Scientist: The target is the arsenate-mycothiol transferase ArsC1: MEAKLCRPRVLFACIHNAGRSQIAAELYRAKGGFGISAGTNPSTHVHPNVERCMRELGFDLSKATPTKLTSELVTENKIDFIITMGCNEQCPYVPGVKIVAWNISDPKGMDDANTRAVINEIGIELSNFLDNCKNIEL

The starting nanobody, numbered sequentially along its chain, is: QVQLVESGGGLVQPGGSLRLSCAASRSISSSYYVGWYRQAPGKERESVASHFLGDFTKYADSVKGRFTISRDNAKNTVYLQMNSLKPEDTAVYYCTTRSLWGSGYSWGQGTQVTVSS

Modelled complex:
């Protein structure tokens, strides 16, 4: 029995695009998905604690550049889902794009242990999202 | 703090298979990262395969499709299944883990894998 494959195009969003959304996009790409990230009020660079803890898993975020979330970014990249982490009320409405909110703590300024816990929570949310995606009727 | 003991290495012909085991002295089910590294003579230690965040895996490009990491939480054991072995896979293989809350990696003593005709 063949399982239905699901590979939605996802934009991960948080306020600064320097932690949660960067983590989620990297993990989704590691699963073979198309994922990008953006922030409603982006920082200049990825948070040092996030960069450090993701490097422990083999991901290099040193060249990642926080990007502004805009409706143009969503439409130009043919995004199916916007997944928000602390920025849902600031998320632009784009017809045909589904919005999903994850309740994930902001890792800015956290020590490494708590940063790893945030990364782990995002991994769990992503796995749940992908399991539910497989059950979505076409 | 956690002790890791590798086993299952040995001499094997090219194209052969080996299964490495890494026994942990305590539960590794909540580890942030578990992985296999290798070090050939005169070379730096390099990542081979990792298992993290529940169900994520990464592999070095040189072993993709040939090696598979897995684990048995009931036995506190991590495995590396190595198929289609090549002479360039010859190295000492090390198991490592990091907990969410720890400050460092735990390492095993290593097990020698030699691929030679």
């Amino acid at each position: 029995m063949e399982a239905k494959l699901c590979r939605p195009r996802v934009l991960f969003a948080c306020i600064h695009n320097a932690g949660r959304s960067q983590i989620a996009a990297e993990l989704y790409r590691a699963k073979g998905g198309f994922g990008i990230s953006a922030g409603t009020n982006p920082s200049t660079h990825v948070h040092p604690n996030v960069e450090r803890c993701m490097r422990e898993l083999g991901f290099d975020l040193s060249k990642a550049t926080p990007t502004k979330l805009t409706s143009e970014l969503v439409t130009e990249n043919k995004i199916d889902f916007i997944i928000t982490m602390g920025c849902n009320e600031q998320c632009p409405y784009v017809p045909g794009v589904k919005i999903v909110a994850w309740n994930i703590s902001d890792p800015k300024g956290m020590d490494d242990a708590n940063t790893r816990a945030v990364i782990n929570e995002i991994g769990i949310e992503l796995s749940n999202f992908l399991d539910n995606c497989k059950n979505i009727e076409l | 703090q956690v002790q890791l003991v590798e086993s299952g290495g040995g001499l094997v012909q090219p194209g052969g298979s080996l299964r490495l085991s890494c026994a942990a002295s305590r539960s590794i089910s909540s580890s942030y990262y578990v992985g296999w590294y290798r070090q050939a003579p005169g070379k730096e230690r390099e990542s081979v395969a990792s298992h993290f965040l529940g169900d994520f895996t990464k592999y070095a490009d040189s072993v993709k499709g040939r090696f598979t990491i897995s684990r048995d939480n009931a036995k506190n054991t991590v495995y590396l299944q190595m198929n289609s072995l090549k002479p360039e896979d010859t190295a000492v293989y090390y198991c490592t883990t990091r907990s969410l809350w720890g400050s460092g990696y735990s390492w095993g003593q290593g097990t020698q894998v030699t691929v030679s005709s």

Where does it sit?

Colleague: On a mostly helical surface, with CDR2 against the target's Leu27, Lys31, Leu57 and Phe59, and CDR3 near its Glu56 and Arg116. All structures and binding effects here are computed and would need testing at the bench. Each candidate is compared with the reference, the best design so far.

Scientist: What do F52L in CDR2 and S99D in CDR3 do together?

Colleague: They bring a large predicted loss. The binder's Phe52 packs against the target's Leu57 and Phe59, while Ser99 only grazes Arg116. The candidate has no reliable docking, so the cost of losing the ring cannot be separated from that of adding a charge.

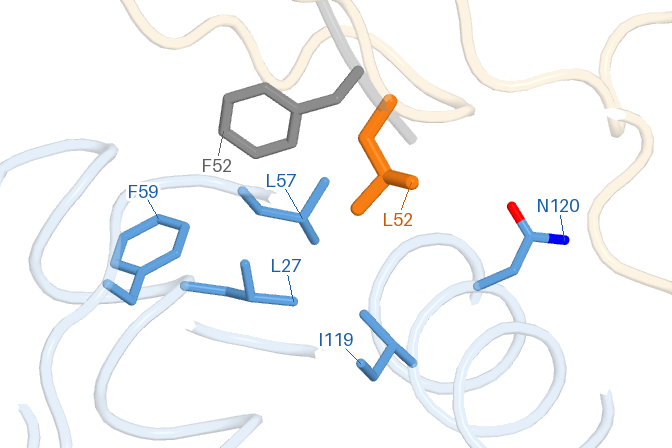
F52L near the target's Leu27, Leu57 and Phe59, with the old side chain gray, the new one orange and target residues blue. Here and below, any dashes link polar atoms that lie close in one sampled model; a bond that most other predictions lack is treated as absent in the text.

Scientist: And D55S in CDR2 with W101R in CDR3?

Colleague: That candidate ranks higher and becomes the reference. Ser55 keeps the backbone hydrogen bond to the target's Lys31 and replaces aspartate's salt bridge with hydrogen bonds to Lys31 and Ser127. Arg101 trades tryptophan's packing on the target's Ala113 and Asn114 for a hydrogen bond to Asn114. Neutral hydroxyls are easier to strip of water than carboxylates, which may help, but either substitution could be responsible.

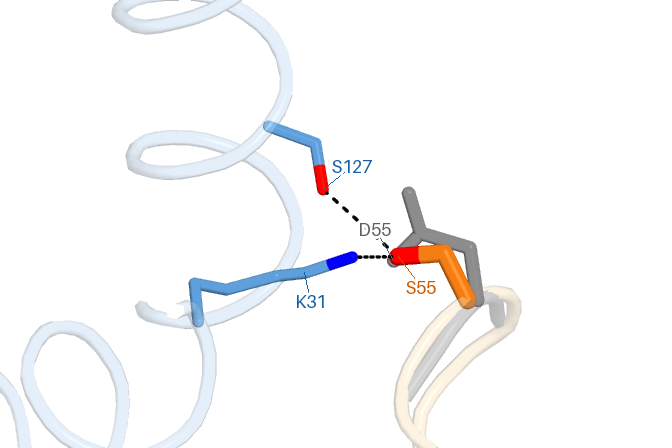
D55S with the target's Lys31 and Ser127.

Scientist: How does F52P fare?

Colleague: It is far inferior by the score, and no trustworthy pose emerges. Proline removes the ring lying against the target's Leu57 and Phe59 and constrains the CDR2 backbone. Either could undermine the fit.

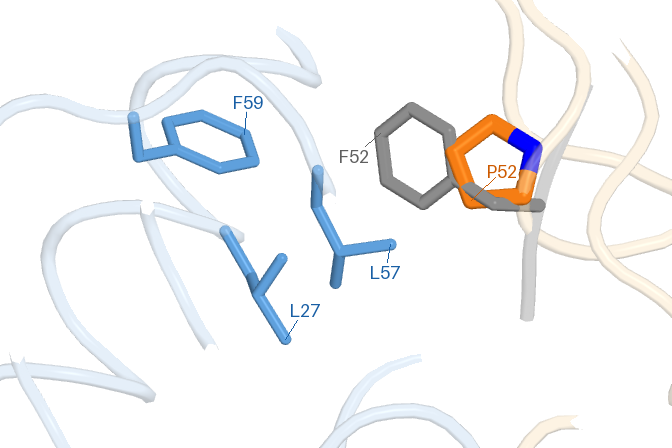
F52P overlaid on the reference pose, with the target's Leu27, Leu57 and Phe59.

Scientist: What about Y32F in CDR1 with S55T?

Colleague: The pair is predicted to be harmful. Phe32 keeps tyrosine's packing on the target's Leu57 and Arg116 and adds Ile119. Thr55 still bonds to Lys31 but no longer to Ser127. The extra hydrophobic contact does not deliver a better design, though neither substitution can be blamed individually.

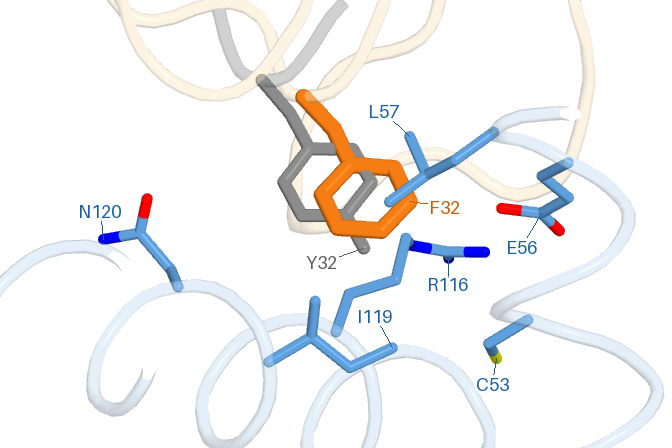
Y32F with the target's Leu57, Arg116 and Ile119.

Scientist: And Y32N alone?

Colleague: It is superior by the score and becomes the reference. Asn32 makes no lasting target contact, giving up tyrosine's packing on Leu57 and Arg116. Elsewhere, the binder's Tyr33 and framework Tyr37 gain hydrogen bonds to the backbone of the target's Glu56, and Ser50 gains one to the backbone of Leu57. The binder's Leu53 comes off Leu27, Leu57 and Ile119. Removing the bulky ring may let the nanobody settle where its hydroxyls reach the target's backbone.

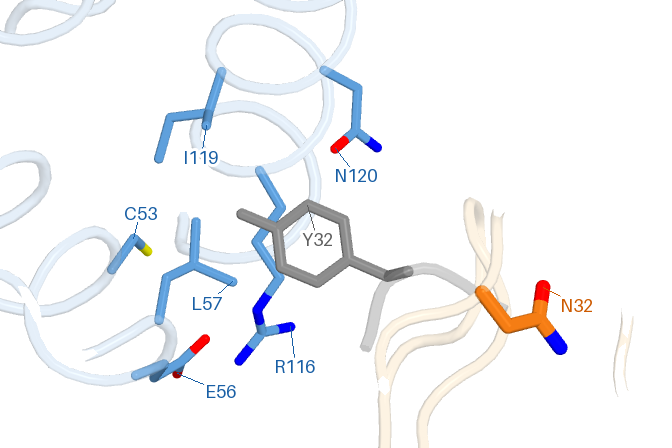
Y32N with the target's Glu56, Leu57 and Arg116.

Scientist: What happens with Y33T in CDR1 and F56G in CDR2?

Colleague: The candidate ranks far lower and docks differently. The binder's Tyr33 bonds to the Glu56 backbone and packs on Leu57, whereas Thr33 bonds to the target's Glu121. Phe56 covers the target's Leu27, Lys31, Gly123 and Leu126, but glycine holds no steady contact. Losing both rings probably removes what fixes the orientation.

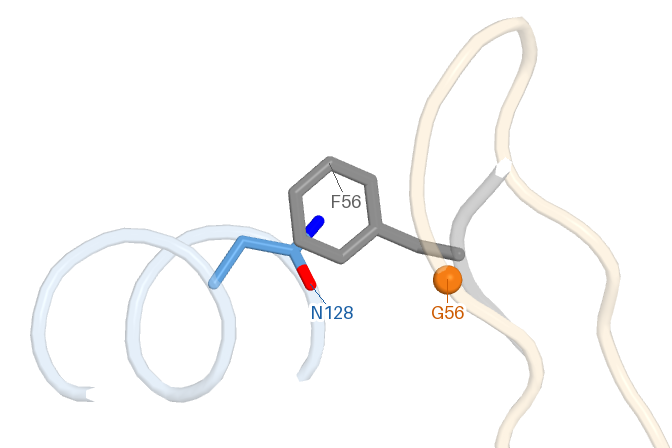
F56G near the target's Asn128, with the earlier binder overlaid on the candidate's pose.

Scientist: Suppose those positions take Y33I and F56K instead?

Colleague: The predicted loss is large, with no dependable pose. Isoleucine cannot supply Tyr33's hydroxyl, and Lys56 would bring a positive charge to a largely hydrophobic patch beside the target's Lys31. Both are plausible causes.

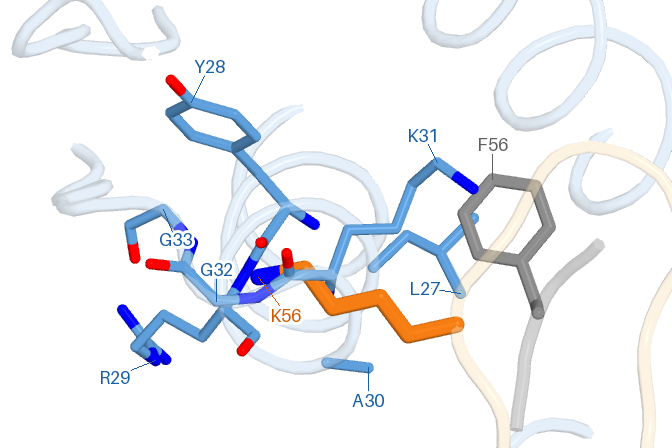
F56K overlaid on the reference pose, with the target's Leu27, Ala30 and Lys31.

Scientist: How about S50T in CDR2 with S103R in CDR3?

Colleague: They are predicted to be harmless, ranking about level, so the reference stays. Thr50 retains serine's hydrogen bond to the target's Leu57 backbone and adds packing on that residue. Ser103 only brushes the target's Arg116, while Arg103 forms a backbone hydrogen bond to it. These additions bring no evident benefit.

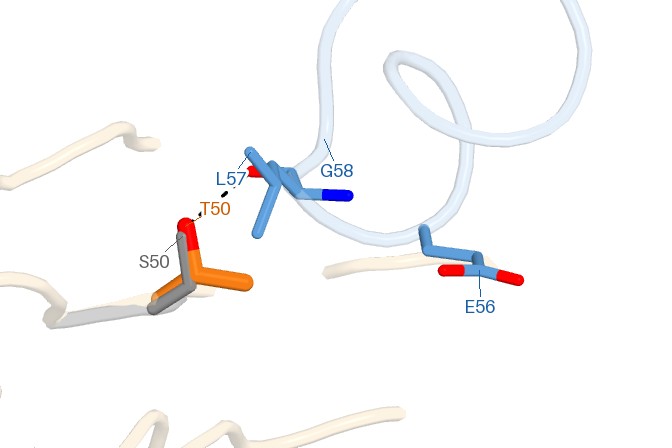
S50T with the target's Glu56, Leu57 and Gly58.

Scientist: What does K58Y in CDR2 do?

Colleague: It ranks much lower. The binder's Lys58 lies against the target's loop residues Gly58 and Phe59, and with tyrosine the placement becomes uncertain. Lysine's slender, flexible chain may fit that loop better than a broad ring.

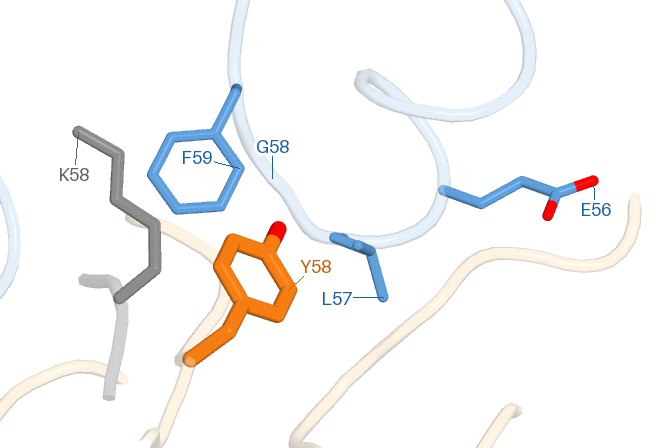
K58Y with the target's Gly58 and Phe59.

Scientist: And K58R together with R98K in CDR3?

Colleague: Those are predicted to be very harmful. Lys58 packs on the target's loop, and Arg98 on its Arg116 despite their like charges, but the candidate has no credible pose. Both substitutions preserve charge, so side-chain shape may matter at one or both positions.

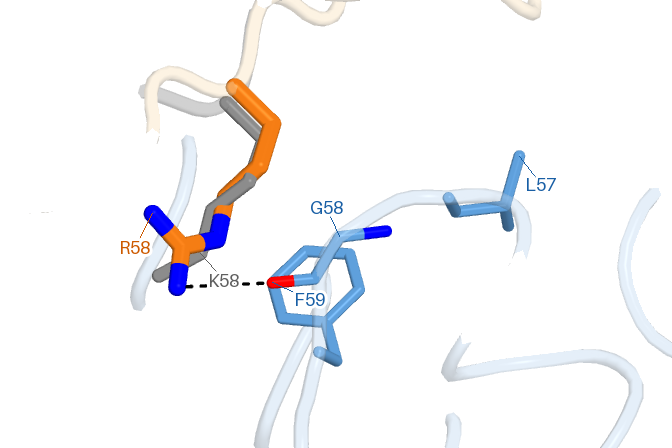
K58R with the target's Leu57, Gly58 and Phe59.

Scientist: What about S103W?

Colleague: It is markedly inferior by the score, and the docking is unresolved. Ser103 hardly meets the target's Arg116, so lost contacts do not explain this. Tryptophan might crowd the interface or reshape CDR3, although long, flexible arginine is tolerated there alongside S50T.

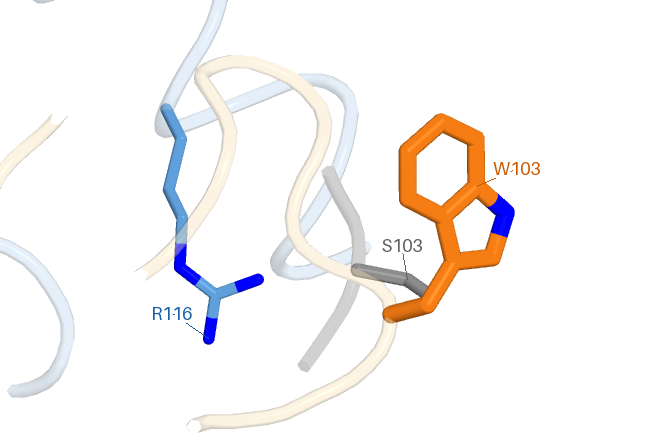
S103W with the target's Arg116.

Scientist: How do Y33H and F52L fare as a pair?

Colleague: They give a large predicted loss and no convincing pose. Histidine may be too short to reproduce Tyr33's bond to the target's Glu56 backbone. Leucine lacks the flat face of Phe52, which in this reference spans the target's Leu27, Leu57 and Phe59. Again, leucine's own effect is not isolated.

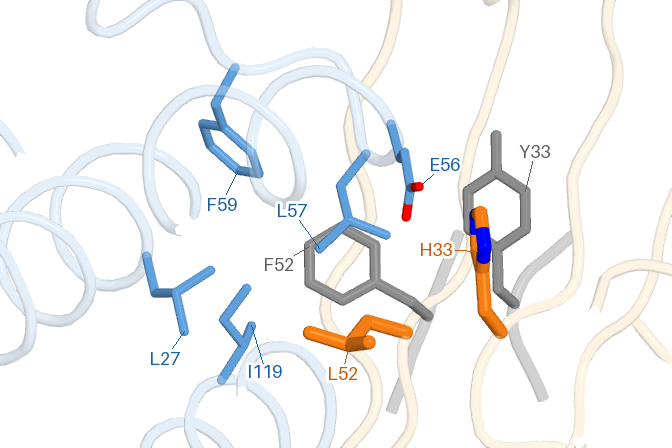
F52L and Y33H with the target's Leu27, Glu56, Leu57 and Phe59.

Scientist: And L53K in CDR2?

Colleague: That candidate ranks far lower and cannot be placed with confidence. The binder's Leu53 rests against the target's helix at Asn120 and Gly123. Glycine leaves a shallow surface suited to a nonpolar side chain, where lysine's charge could be costly to bury.

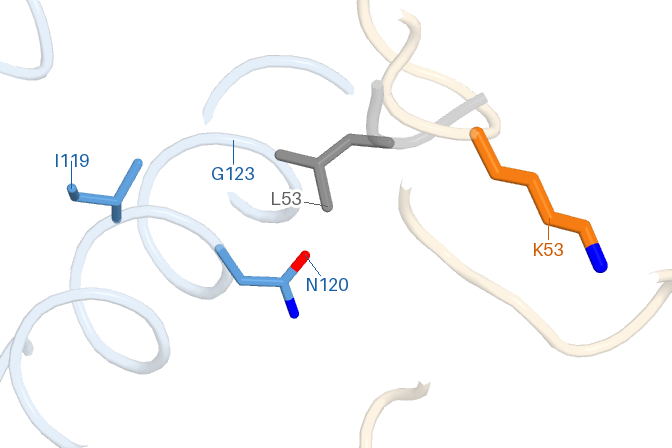
L53K with the target's Ile119, Asn120 and Gly123.

Scientist: What of R98K with Y105R, both in CDR3?

Colleague: The combination is predicted to be strongly harmful, leaving no reliable pose. Arg98 packs on the target's Arg116, and Tyr105 both packs on and hydrogen-bonds to Glu56. Arginine might seem a natural partner for that glutamate, but it sacrifices the ring and adds positive charge near Arg98's position. The blame could lie with either substitution.

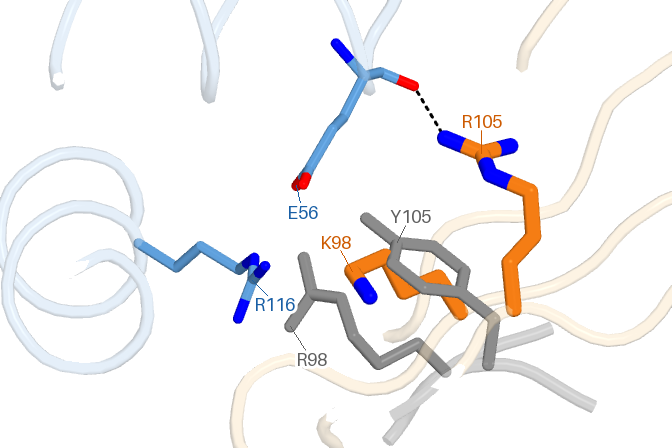
R98K and Y105R with the target's Glu56 and Arg116.

Scientist: What does S103P do?

Colleague: It is inferior by the score. Serine's marginal contact with the target's Arg116 disappears, and the binder's Leu53 loses its packing on Gly123. Proline may restrict CDR3 enough to shift contacts in the neighboring loop.

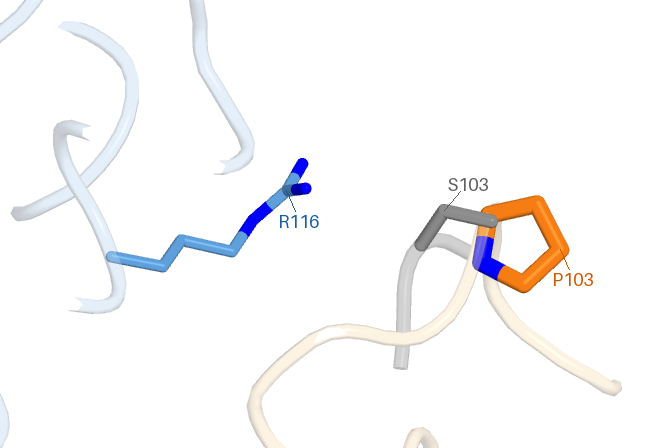
S103P with the target's Arg116.

Scientist: And F56V by itself?

Colleague: The predicted loss is large, and the pose is no longer dependable. Valine is hydrophobic but probably too small to span the target's Leu27, Lys31, Gly123 and Leu126 as the binder's Phe56 does. This substitution shows that the position matters on its own.

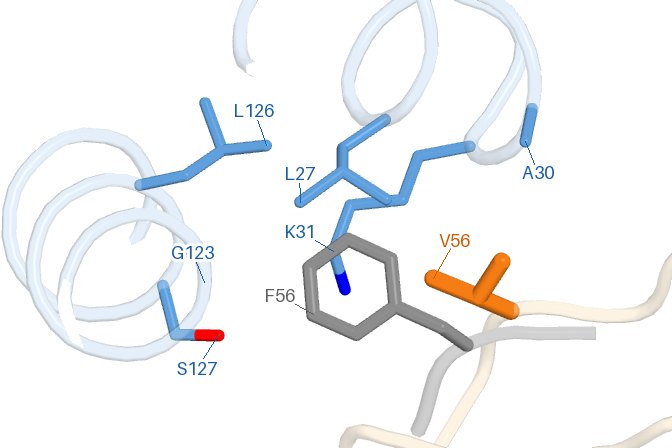
F56V with the target's Leu27, Lys31, Gly123 and Leu126.

Scientist: How about T57S in CDR2?

Colleague: It ranks much lower. Both threonine and serine merely skim the target's Ala30, yet the binder's Tyr33 and Tyr37 lose their bonds to the Glu56 backbone, and Phe52 leaves Leu27. New contacts apparently fail to compensate: Leu53 with the target's Ile119, Arg101 with Asn114, and an Arg98 salt bridge to Glu56. Threonine's branched side chain may steady CDR2.

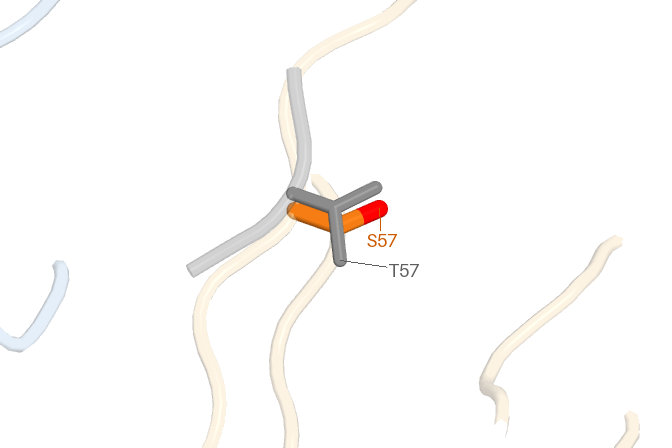
T57S, with no target residue close enough to be drawn.

Scientist: Which design comes out best overall?

Colleague: The one carrying Y32N, D55S and W101R, which ranks far above the start and has a confidently predicted interface: QVQLVESGGGLVQPGGSLRLSCAASRSISSSNYVGWYRQAPGKERESVASHFLGSFTKYADSVKGRFTISRDNAKNTVYLQMNSLKPEDTAVYYCTTRSLRGSGYSWGQGTQVTVSS

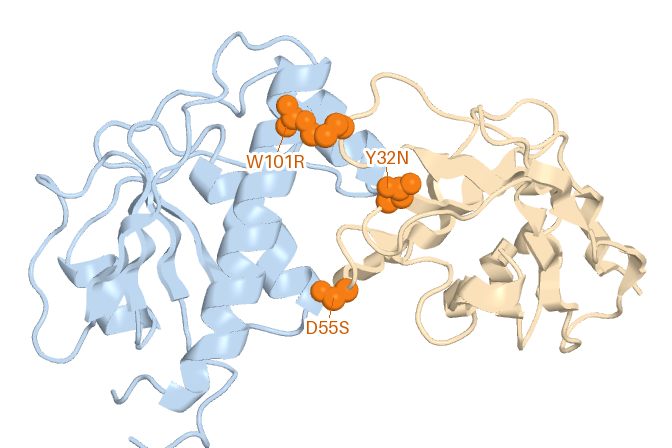
The final complex, with the target pale blue, the binder pale orange and side chains that differ from the start as orange spheres.

Scientist: So what does this target want from a binder?

Colleague: The predictions favor hydroxyls that reach the backbone of its Glu56 and Leu57, supplied by the binder's Tyr33, Tyr37 and Ser50, with small, polar asparagine at 32 apparently making room. They favor aromatic rings at 52 and 56 over the hydrophobic surface around the target's Leu27, leucine at 53 against its helix, and slender lysine at 58 along its loop.

Around that core, the binder's Ser55 bonds to the target's Lys31, Tyr105 to Glu56 and the Leu100 backbone to Asn120, while Arg98 packs on Arg116. The predictions argue against shrinking Phe56, putting proline at 52, charging position 53, or placing tryptophan or proline at 103. They also favor keeping Thr57, which hardly contacts the target but seems to support the residues that do.